Binder mutations against an SCP2 domain-containing protein

The target was an SCP2 domain-containing protein: MATVDECRQALHDLAAKLAANAEAQGHLDLDRTLACRITDLDTAFHGRITGGRLIDIADGDDPKAKIALTATSDHLIELINGKLDLTRAFTSGQIKVKANPFDLLKLRKLL

The starting binder was: EEEDDYLFEPGEEETDESARAFLQLMAYYVERRGEEEARRLYRIARDWAERNGASFAEFRTFIQNYVENN

Modelled complex:
């Protein structure tokens, strides 16, 4: 079980990684609001994925987010660290995803 | 609008394989006909499934048949 601070830091670390890679990756055609809901911590984060970057990370849920991930703290950390494949996690029920399937295919590429 | 935002729910082994097959089929159609056409197909299939109370399996079969005929 990770802490809220560990999850927040993991999201910011991912944002930094994506920003560093943005010039190399170029033109991922995905511009969506994101919510990340953490079941064992009863907390959430939100932000926006655009141009291959994760920006505007803040505490709290975004109930209107176009991409919503629901996970335990440990699964979220594993997903961000590349230790958990998004598609396998979704299809096995480790992570619940609410997203357009085409956005999900693109999100896979970032993780 | 709600259907545009939502994927099927996982939770059963049959559902897990069905979800994977669906995503593979959509990825294939994107590659063959482009994302715009695949999104149109997805919307058509979703509307059909809603009107008919279709299961996920029936929804996927609708898409498969559409892909095979177009």
């Amino acid at each position: 079980m990770a802490t809220v601070d560990e999850c927040r830091q993991a999201l910011h670390d991912l944002a930094a990684k994506l920003a560093a890679n943005a010039e190399a990756q170029g033109h991922l055609d995905l511009d969506r609001t994101l919510a990340c809901r953490i079941t064992d911590l009863d907390t959430a984060f939100h932000g926006r994925i655009t141009g291959g970057r994760l920006i505007d990370i803040a505490d709290g849920d975004d109930p209107k987010a176009k991409i919503a991930l629901t996970a335990t703290s440990d699964h979220l950390i594993e997903l961000i660290n590349g230790k958990l494949d998004l598609t396998r996690a979704f299809t096995s029920g480790q992570i619940k995803v609410k997203a357009n399937p085409f956005d999900l295919l693109k999100l896979r590429k970032l993780l | 609008e709600e259907e545009d935002d939502y994927l099927f729910e996982p939770g059963e082994e049959e559902t897990d394989e069905s979800a994977r097959a669906f995503l593979q089929l959509m990825a294939y159609y994107v590659e063959r006909r482009g994302e715009e056409e695949a999104r149109r197909l997805y919307r058509i299939a979703r509307d059909w499934a809603e009107r008919n109370g279709a299961s996920f399996a029936e929804f996927r079969t609708f898409i498969q048949n559409y892909v095979e005929n177009n």

Every structure and binding effect described here was predicted by computation, and none was measured.

1. With valine in place of the binder's Leu7 and histidine in place of Tyr42, the predicted verdict for binding was impairment against the starting design, our reference. Leu7, in a loop, had rested against target Phe90, Asn100 and Pro101 and made a backbone hydrogen bond to target Ala99. Tyr42, on helix 2, had met target Pro101 and Phe102. The variant could not be placed reliably. Both new side chains were smaller, so either may have covered those nonpolar rings less well.

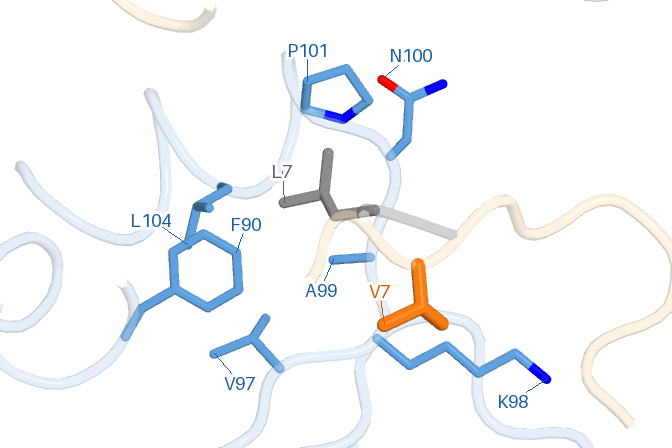
Valine in place of Leu7, overlaid on the reference pose near target Phe90, Ala99 and Pro101, with the old side chain gray, the new one orange and target residues blue. Here and below, any dashes link polar atoms that lie close in one sampled model; some don't hold up in repeat predictions, and the text doesn't count them.

2. The binder was modified through threonine in place of Asp16, threonine in place of Ala27 and lysine in place of Glu35, and its predicted affinity fell. On helix 1, Asp16 had touched target Thr91 and Ala27 had grazed target Leu105. Glu35, on helix 2, had formed a salt bridge with target Lys106. No dependable pose emerged, but lysine could have turned that attraction into repulsion.

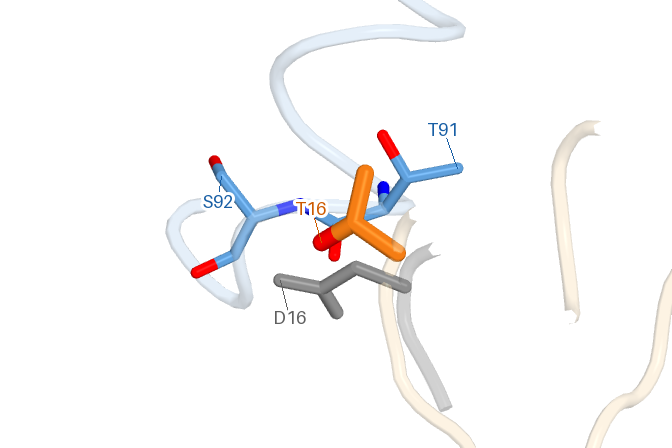
Threonine in place of Asp16, overlaid on the reference pose beside target Thr91 and Ser92.

3. The variant with threonine in place of Asp16, valine in place of Ala27 and leucine in place of Tyr42 was predicted to bind worse than the reference. Its position on the target was uncertain. Leucine removed the aromatic ring that had met target Pro101 and Phe102. Threonine and valine, at the sites facing target Thr91 and Leu105, both branch near the backbone and may have strained helix 1.

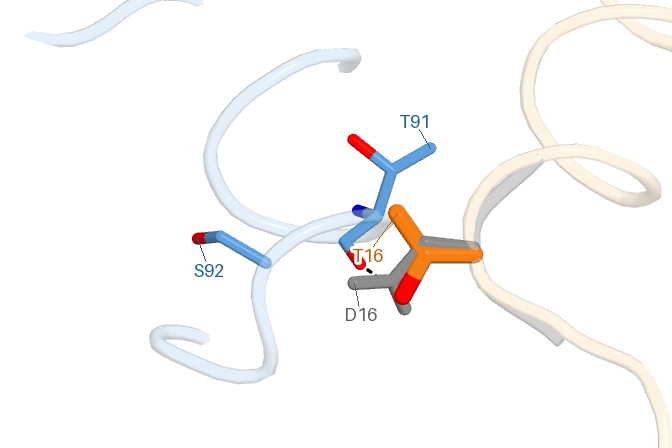
Threonine in place of Asp16, with target Thr91 and Ser92.

4. When glutamate in place of Asp4, alanine in place of Glu14 and serine in place of Thr15 were introduced, the computed verdict was improvement. All three lay in the loop. Asp4 had only brushed target Asn100, whereas Glu4 formed a salt bridge with target Arg32, plausibly because its extra carbon extended its reach. Positions 14 and 15 had no lasting target contact before or after, though they may have contributed. This variant became the reference.

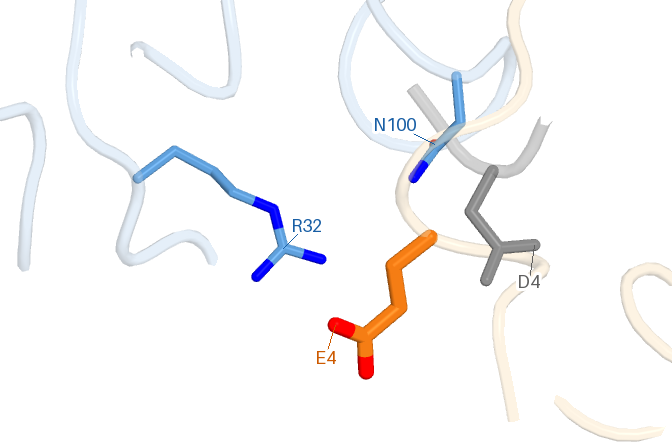
Glutamate in place of Asp4, with target Arg32 and Asn100.

5. The binder next received aspartate in place of Glu1, aspartate in place of Glu9 and glutamate in place of Asp16, and its predicted affinity rose. Loop positions 1 and 9 held no steady target contact in either form. Asp16 had lain against target Thr91, and the longer Glu16 reached target Ser92 as well. That broader contact may have helped, although it was not tested alone. All three mutations passed into the reference.

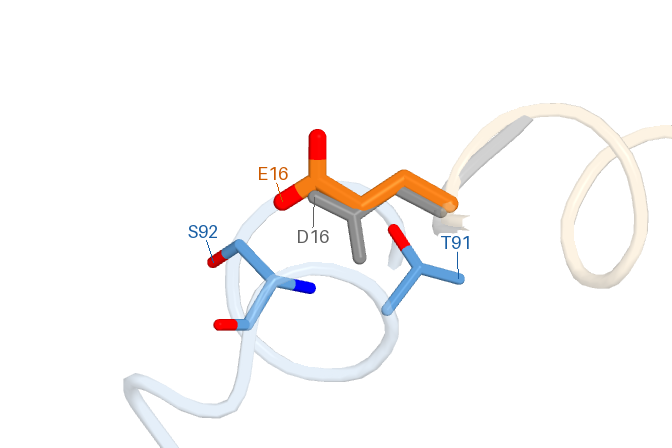
Glutamate in place of Asp16, with target Thr91 and Ser92.

6. Against this target, the variant with tryptophan in place of Glu4, threonine in place of Glu16 and threonine in place of Arg39 was computed to bind far worse than the reference. Arg39, on helix 2, had bridged to target Asp103, hydrogen-bonded to target Asn100 and leaned on target Phe102, despite the target's positive Arg32 and Lys106 nearby. The variant had no trustworthy pose. Removing the charges behind two salt bridges, those of Glu4 and Arg39, was a likely cost.

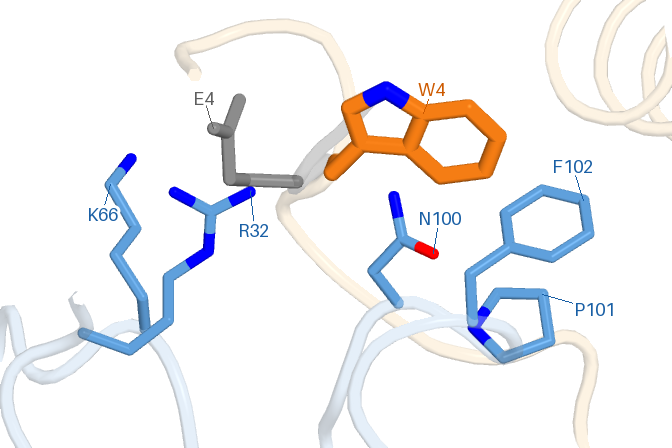
Tryptophan in place of Glu4, with target Arg32, Lys66 and Asn100.

7. With methionine in place of Phe8, asparagine in place of Glu16 and leucine in place of Arg39, the predicted verdict was severe impairment. In the loop, Phe8 had met target Phe90 and Pro101, its backbone hydrogen-bonded to target Ala99. The new contacts could not be established. Methionine may have fitted less well than a flat ring, asparagine had less reach toward target Ser92, and leucine could not pair with target Asp103.

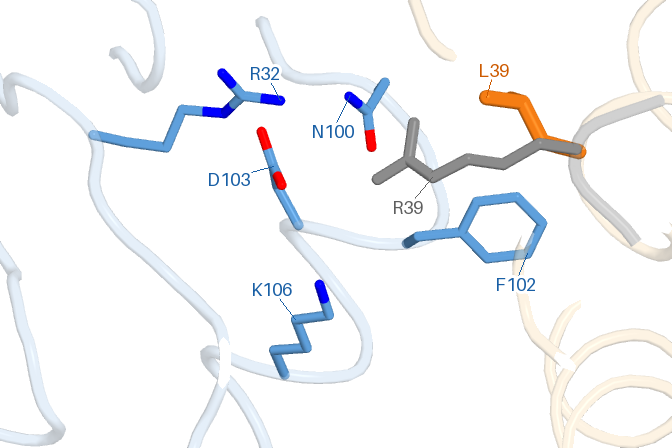
Leucine in place of Arg39, with target Asn100, Phe102 and Asp103.

8. This round modified the binder through alanine in place of Phe8 and aspartate in place of Phe22, and modelled affinity fell sharply. Phe22, on helix 1, had shared target Pro101 with Phe8. No reliable complex was obtained. Stripping away two aromatic rings while setting a charge beside a nonpolar patch probably disfavored binding, since burying a carboxylate costs it its surrounding water.

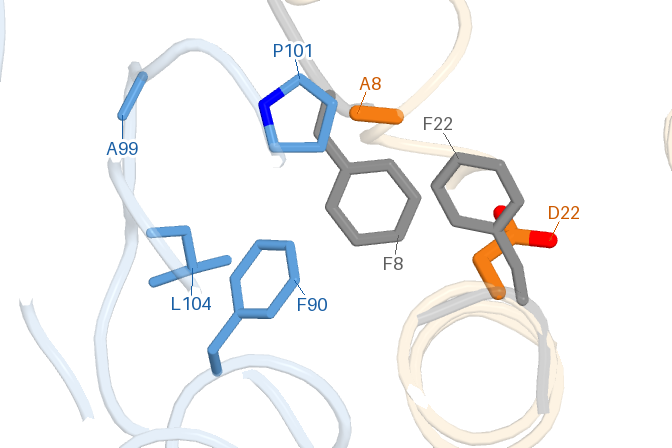
Alanine in place of Phe8 and aspartate in place of Phe22, overlaid on the reference pose near target Phe90 and Pro101.

9. The variant with phenylalanine in place of Pro10, isoleucine in place of Leu23 and isoleucine in place of Val30 was expected to bind far worse than the reference. Pro10 had skimmed target Phe90. On helix 1, Leu23 had nestled against target Phe90 and Leu104, and Val30 against target Phe102. The pose became uncertain even though all three sites stayed nonpolar, suggesting that side-chain shape or proline's stiffening of the loop mattered.

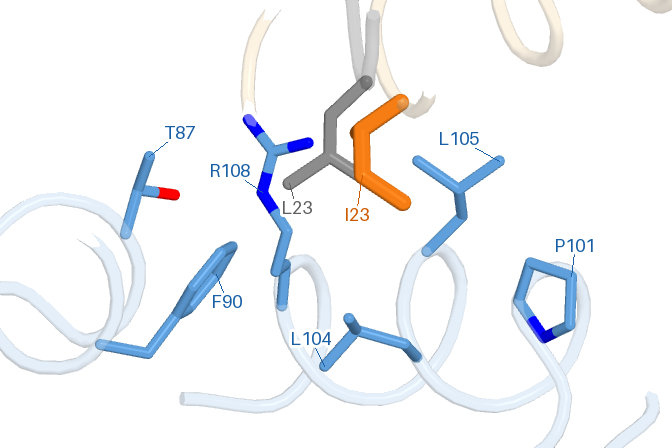
Isoleucine in place of Leu23, with target Phe90, Pro101 and Leu104.

10. When glutamate in place of Gln24 and valine in place of Arg33 were introduced, the computed verdict was impairment. Neither helix 1 position had steadily touched the target, and afterward Glu24 only grazed target Arg108. Elsewhere, Pro10 settled against target Phe90, but Glu4 lost its bridge to target Arg32 and Phe8 left target Pro101. The harm may therefore have been indirect.

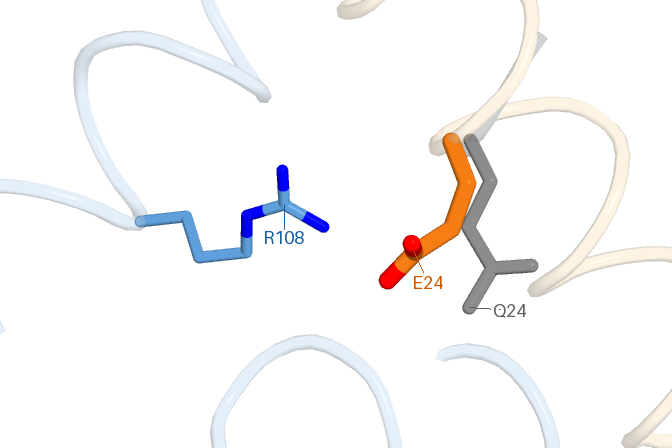
Glutamate in place of Gln24, with target Arg108.

11. The binder took aspartate in place of Glu3, lysine in place of Glu4 and tyrosine in place of Phe22, and its predicted affinity dropped steeply. Glu3, in the loop, had scarcely reached target Asn100. With no convincing pose, I could only infer that target Arg32 repelled Lys4 where it had attracted glutamate, or that tyrosine's hydroxyl fitted poorly near target Pro101.

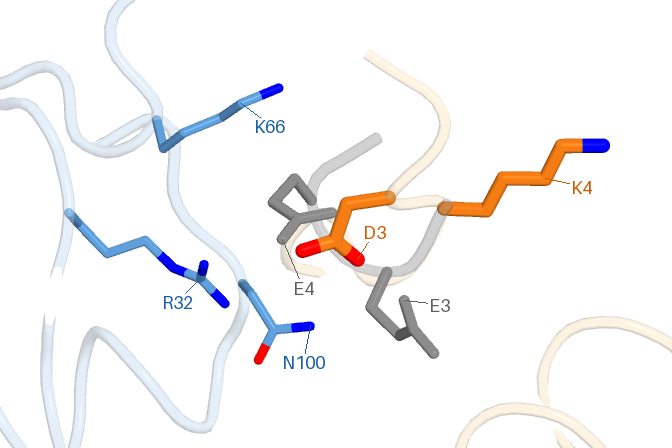
Lysine in place of Glu4 and aspartate in place of Glu3, overlaid on the reference pose near target Arg32, Lys66 and Asn100.

12. The variant with serine in place of Asp1, proline in place of Leu23 and leucine in place of Ala27 was a far worse predicted binder than the reference. Asp1 had lacked a steady partner, but Leu23 had covered target Phe90 and Leu104, and Ala27 had sat against target Leu105. The variant's placement was unresolved. Proline, lacking a backbone amide hydrogen, may have disrupted helix 1, and leucine may have crowded a space suited to alanine.

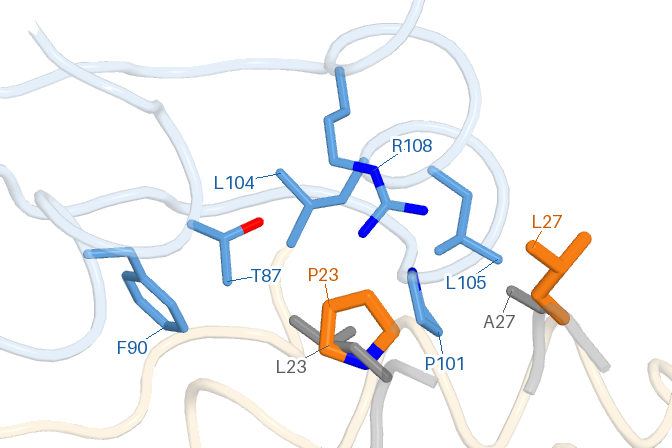
Proline in place of Leu23 and leucine in place of Ala27, with target Phe90, Leu104 and Leu105.

13. With glutamate in place of Asp9 and alanine in place of Phe59, the predicted verdict was a large improvement. Neither position 9 in the loop nor position 59 on helix 3 held a steady target contact before or after, so local contacts did not explain it. The binder did shift on the target. Glu4 gained a hydrogen bond to target Asn100 while nearing the like-charged target Asp103, and Tyr6 came to rest on target Lys98. Leu7 stopped packing against target Lys98 and Ala99, and Phe8 against target Phe90. Perhaps removing a bulky ring let the helices settle differently. This variant became the reference.

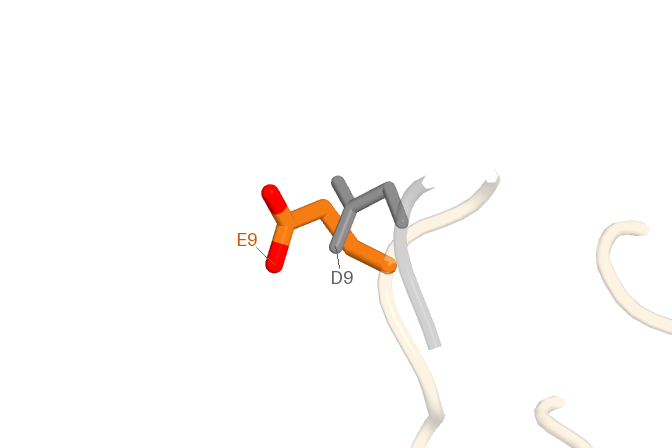
Glutamate in place of Asp9, with no target residue near enough to draw.

14. The binder was altered through proline in place of Arg20, aspartate in place of Glu35 and glutamine in place of Ala38, and its computed affinity fell greatly. Arg20, on helix 1, had formed a salt bridge with target Asp85 and touched target Thr87, though close to target Arg108. On helix 2, Glu35 had lain near the like-charged target Asp29, and Ala38 against target Phe102. No clear pose remained. Proline could not supply that bridge and may have bent the helix, while glutamine may have been too large.

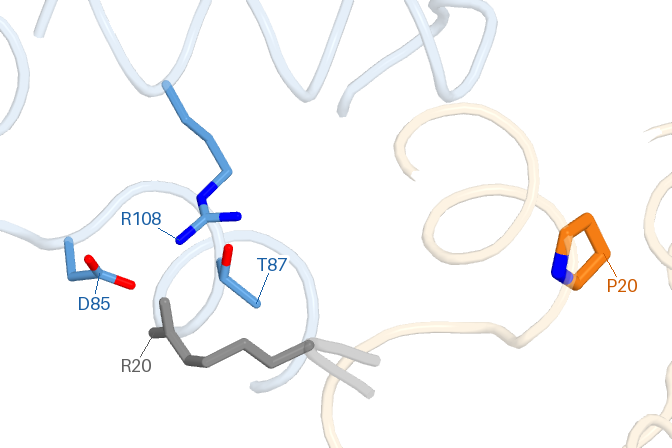
Proline in place of Arg20, overlaid on the reference pose near target Asp85, Thr87 and Arg108.

15. The variant with aspartate in place of Glu4, leucine in place of Ser15 and valine in place of Arg39 was predicted to bind far worse than the reference. Glu4 had engaged target Arg32 and Asn100, Ser15 had brushed target Thr91, and Arg39 had still leaned on target Phe102, by then without its salt bridge. The new arrangement was uncertain, but the shorter side chains at positions 4 and 39 may have failed to reach their partners.

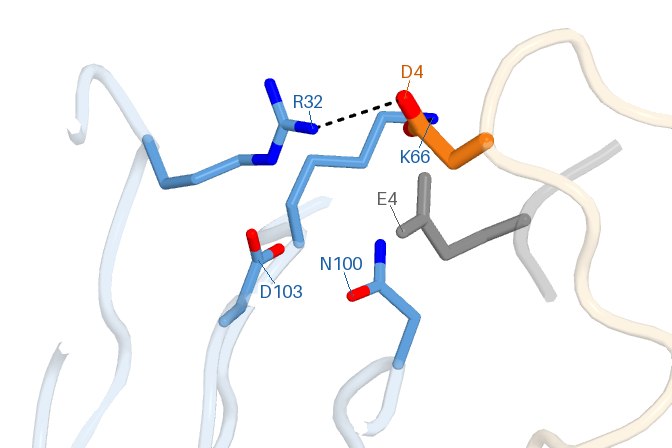
Aspartate in place of Glu4, with target Arg32, Asn100 and Asp103.

16. When asparagine in place of Ala14, valine in place of Ala38 and tryptophan in place of Phe56 were introduced, the modelled verdict was severe impairment. In the reference, Ala14 had fitted against target Thr91, Ala38 against target Phe102, and Phe56, on helix 3, against target Phe90. Each mutation enlarged a side chain already in contact, so crowding was plausible, though there was no dependable pose to confirm it.

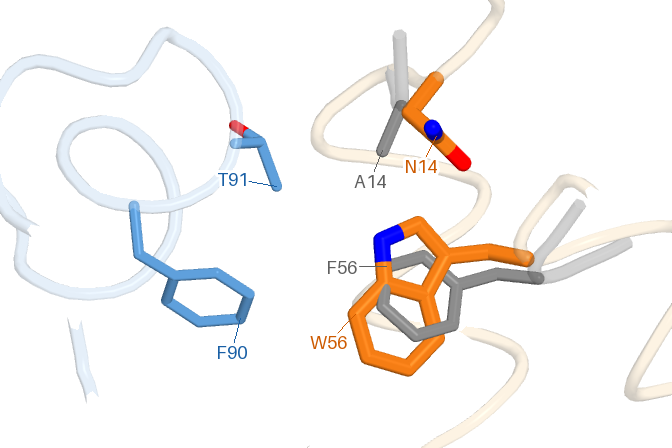
Tryptophan in place of Phe56 and asparagine in place of Ala14, with target Phe90 and Thr91.

The best design overall came from round 13 and was predicted to bind far better than the start. It carried Asp1, Glu4, Ala14, Ser15, Glu16 and Ala59, with position 9 back at its original glutamate, and its interface was modelled with confidence.

Its sequence was: DEEEDYLFEPGEEASEESARAFLQLMAYYVERRGEEEARRLYRIARDWAERNGASFAEARTFIQNYVENN

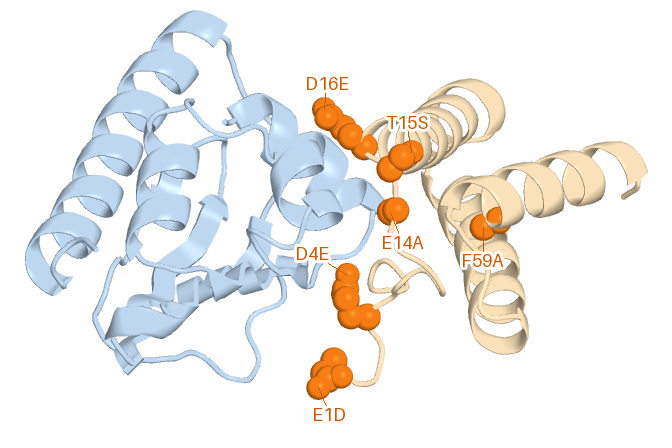
The whole final complex, with the target pale blue, the binder pale orange and side chains that differ from the start as orange spheres.

So what did this target want? Chiefly, the predictions favored well-fitted nonpolar cover for its Phe90, Pro101 and Phe102. The binder's Leu7, Ala19, Leu23 and Phe56 met the first of these, its Leu7, Leu23 and Tyr42 the second, and its Met26, Val30, Ala38, Arg39 and Tyr42 the third. A small Ala27 suited target Leu105. In the loop, the aromatic Tyr6 lay along target Lys98 and Ala99, and Leu7 made a backbone hydrogen bond to the latter.

Around that patch, the predictions favored long charged side chains: Glu4 for target Arg32, Glu16 for target Arg88 and Arg20 for target Asp85. The favored design also had a small residue at binder position 59, without steady target contact.

Because mutations always came in groups, each single-site preference remained an inference. With that caution, the predictions favored avoiding proline in helix 1, extra bulk at binder positions 27 and 38, shorter side chains at 4, 16 and 39, a reversed charge at 4, and the loss of aromatic rings at 8, 22 and 42.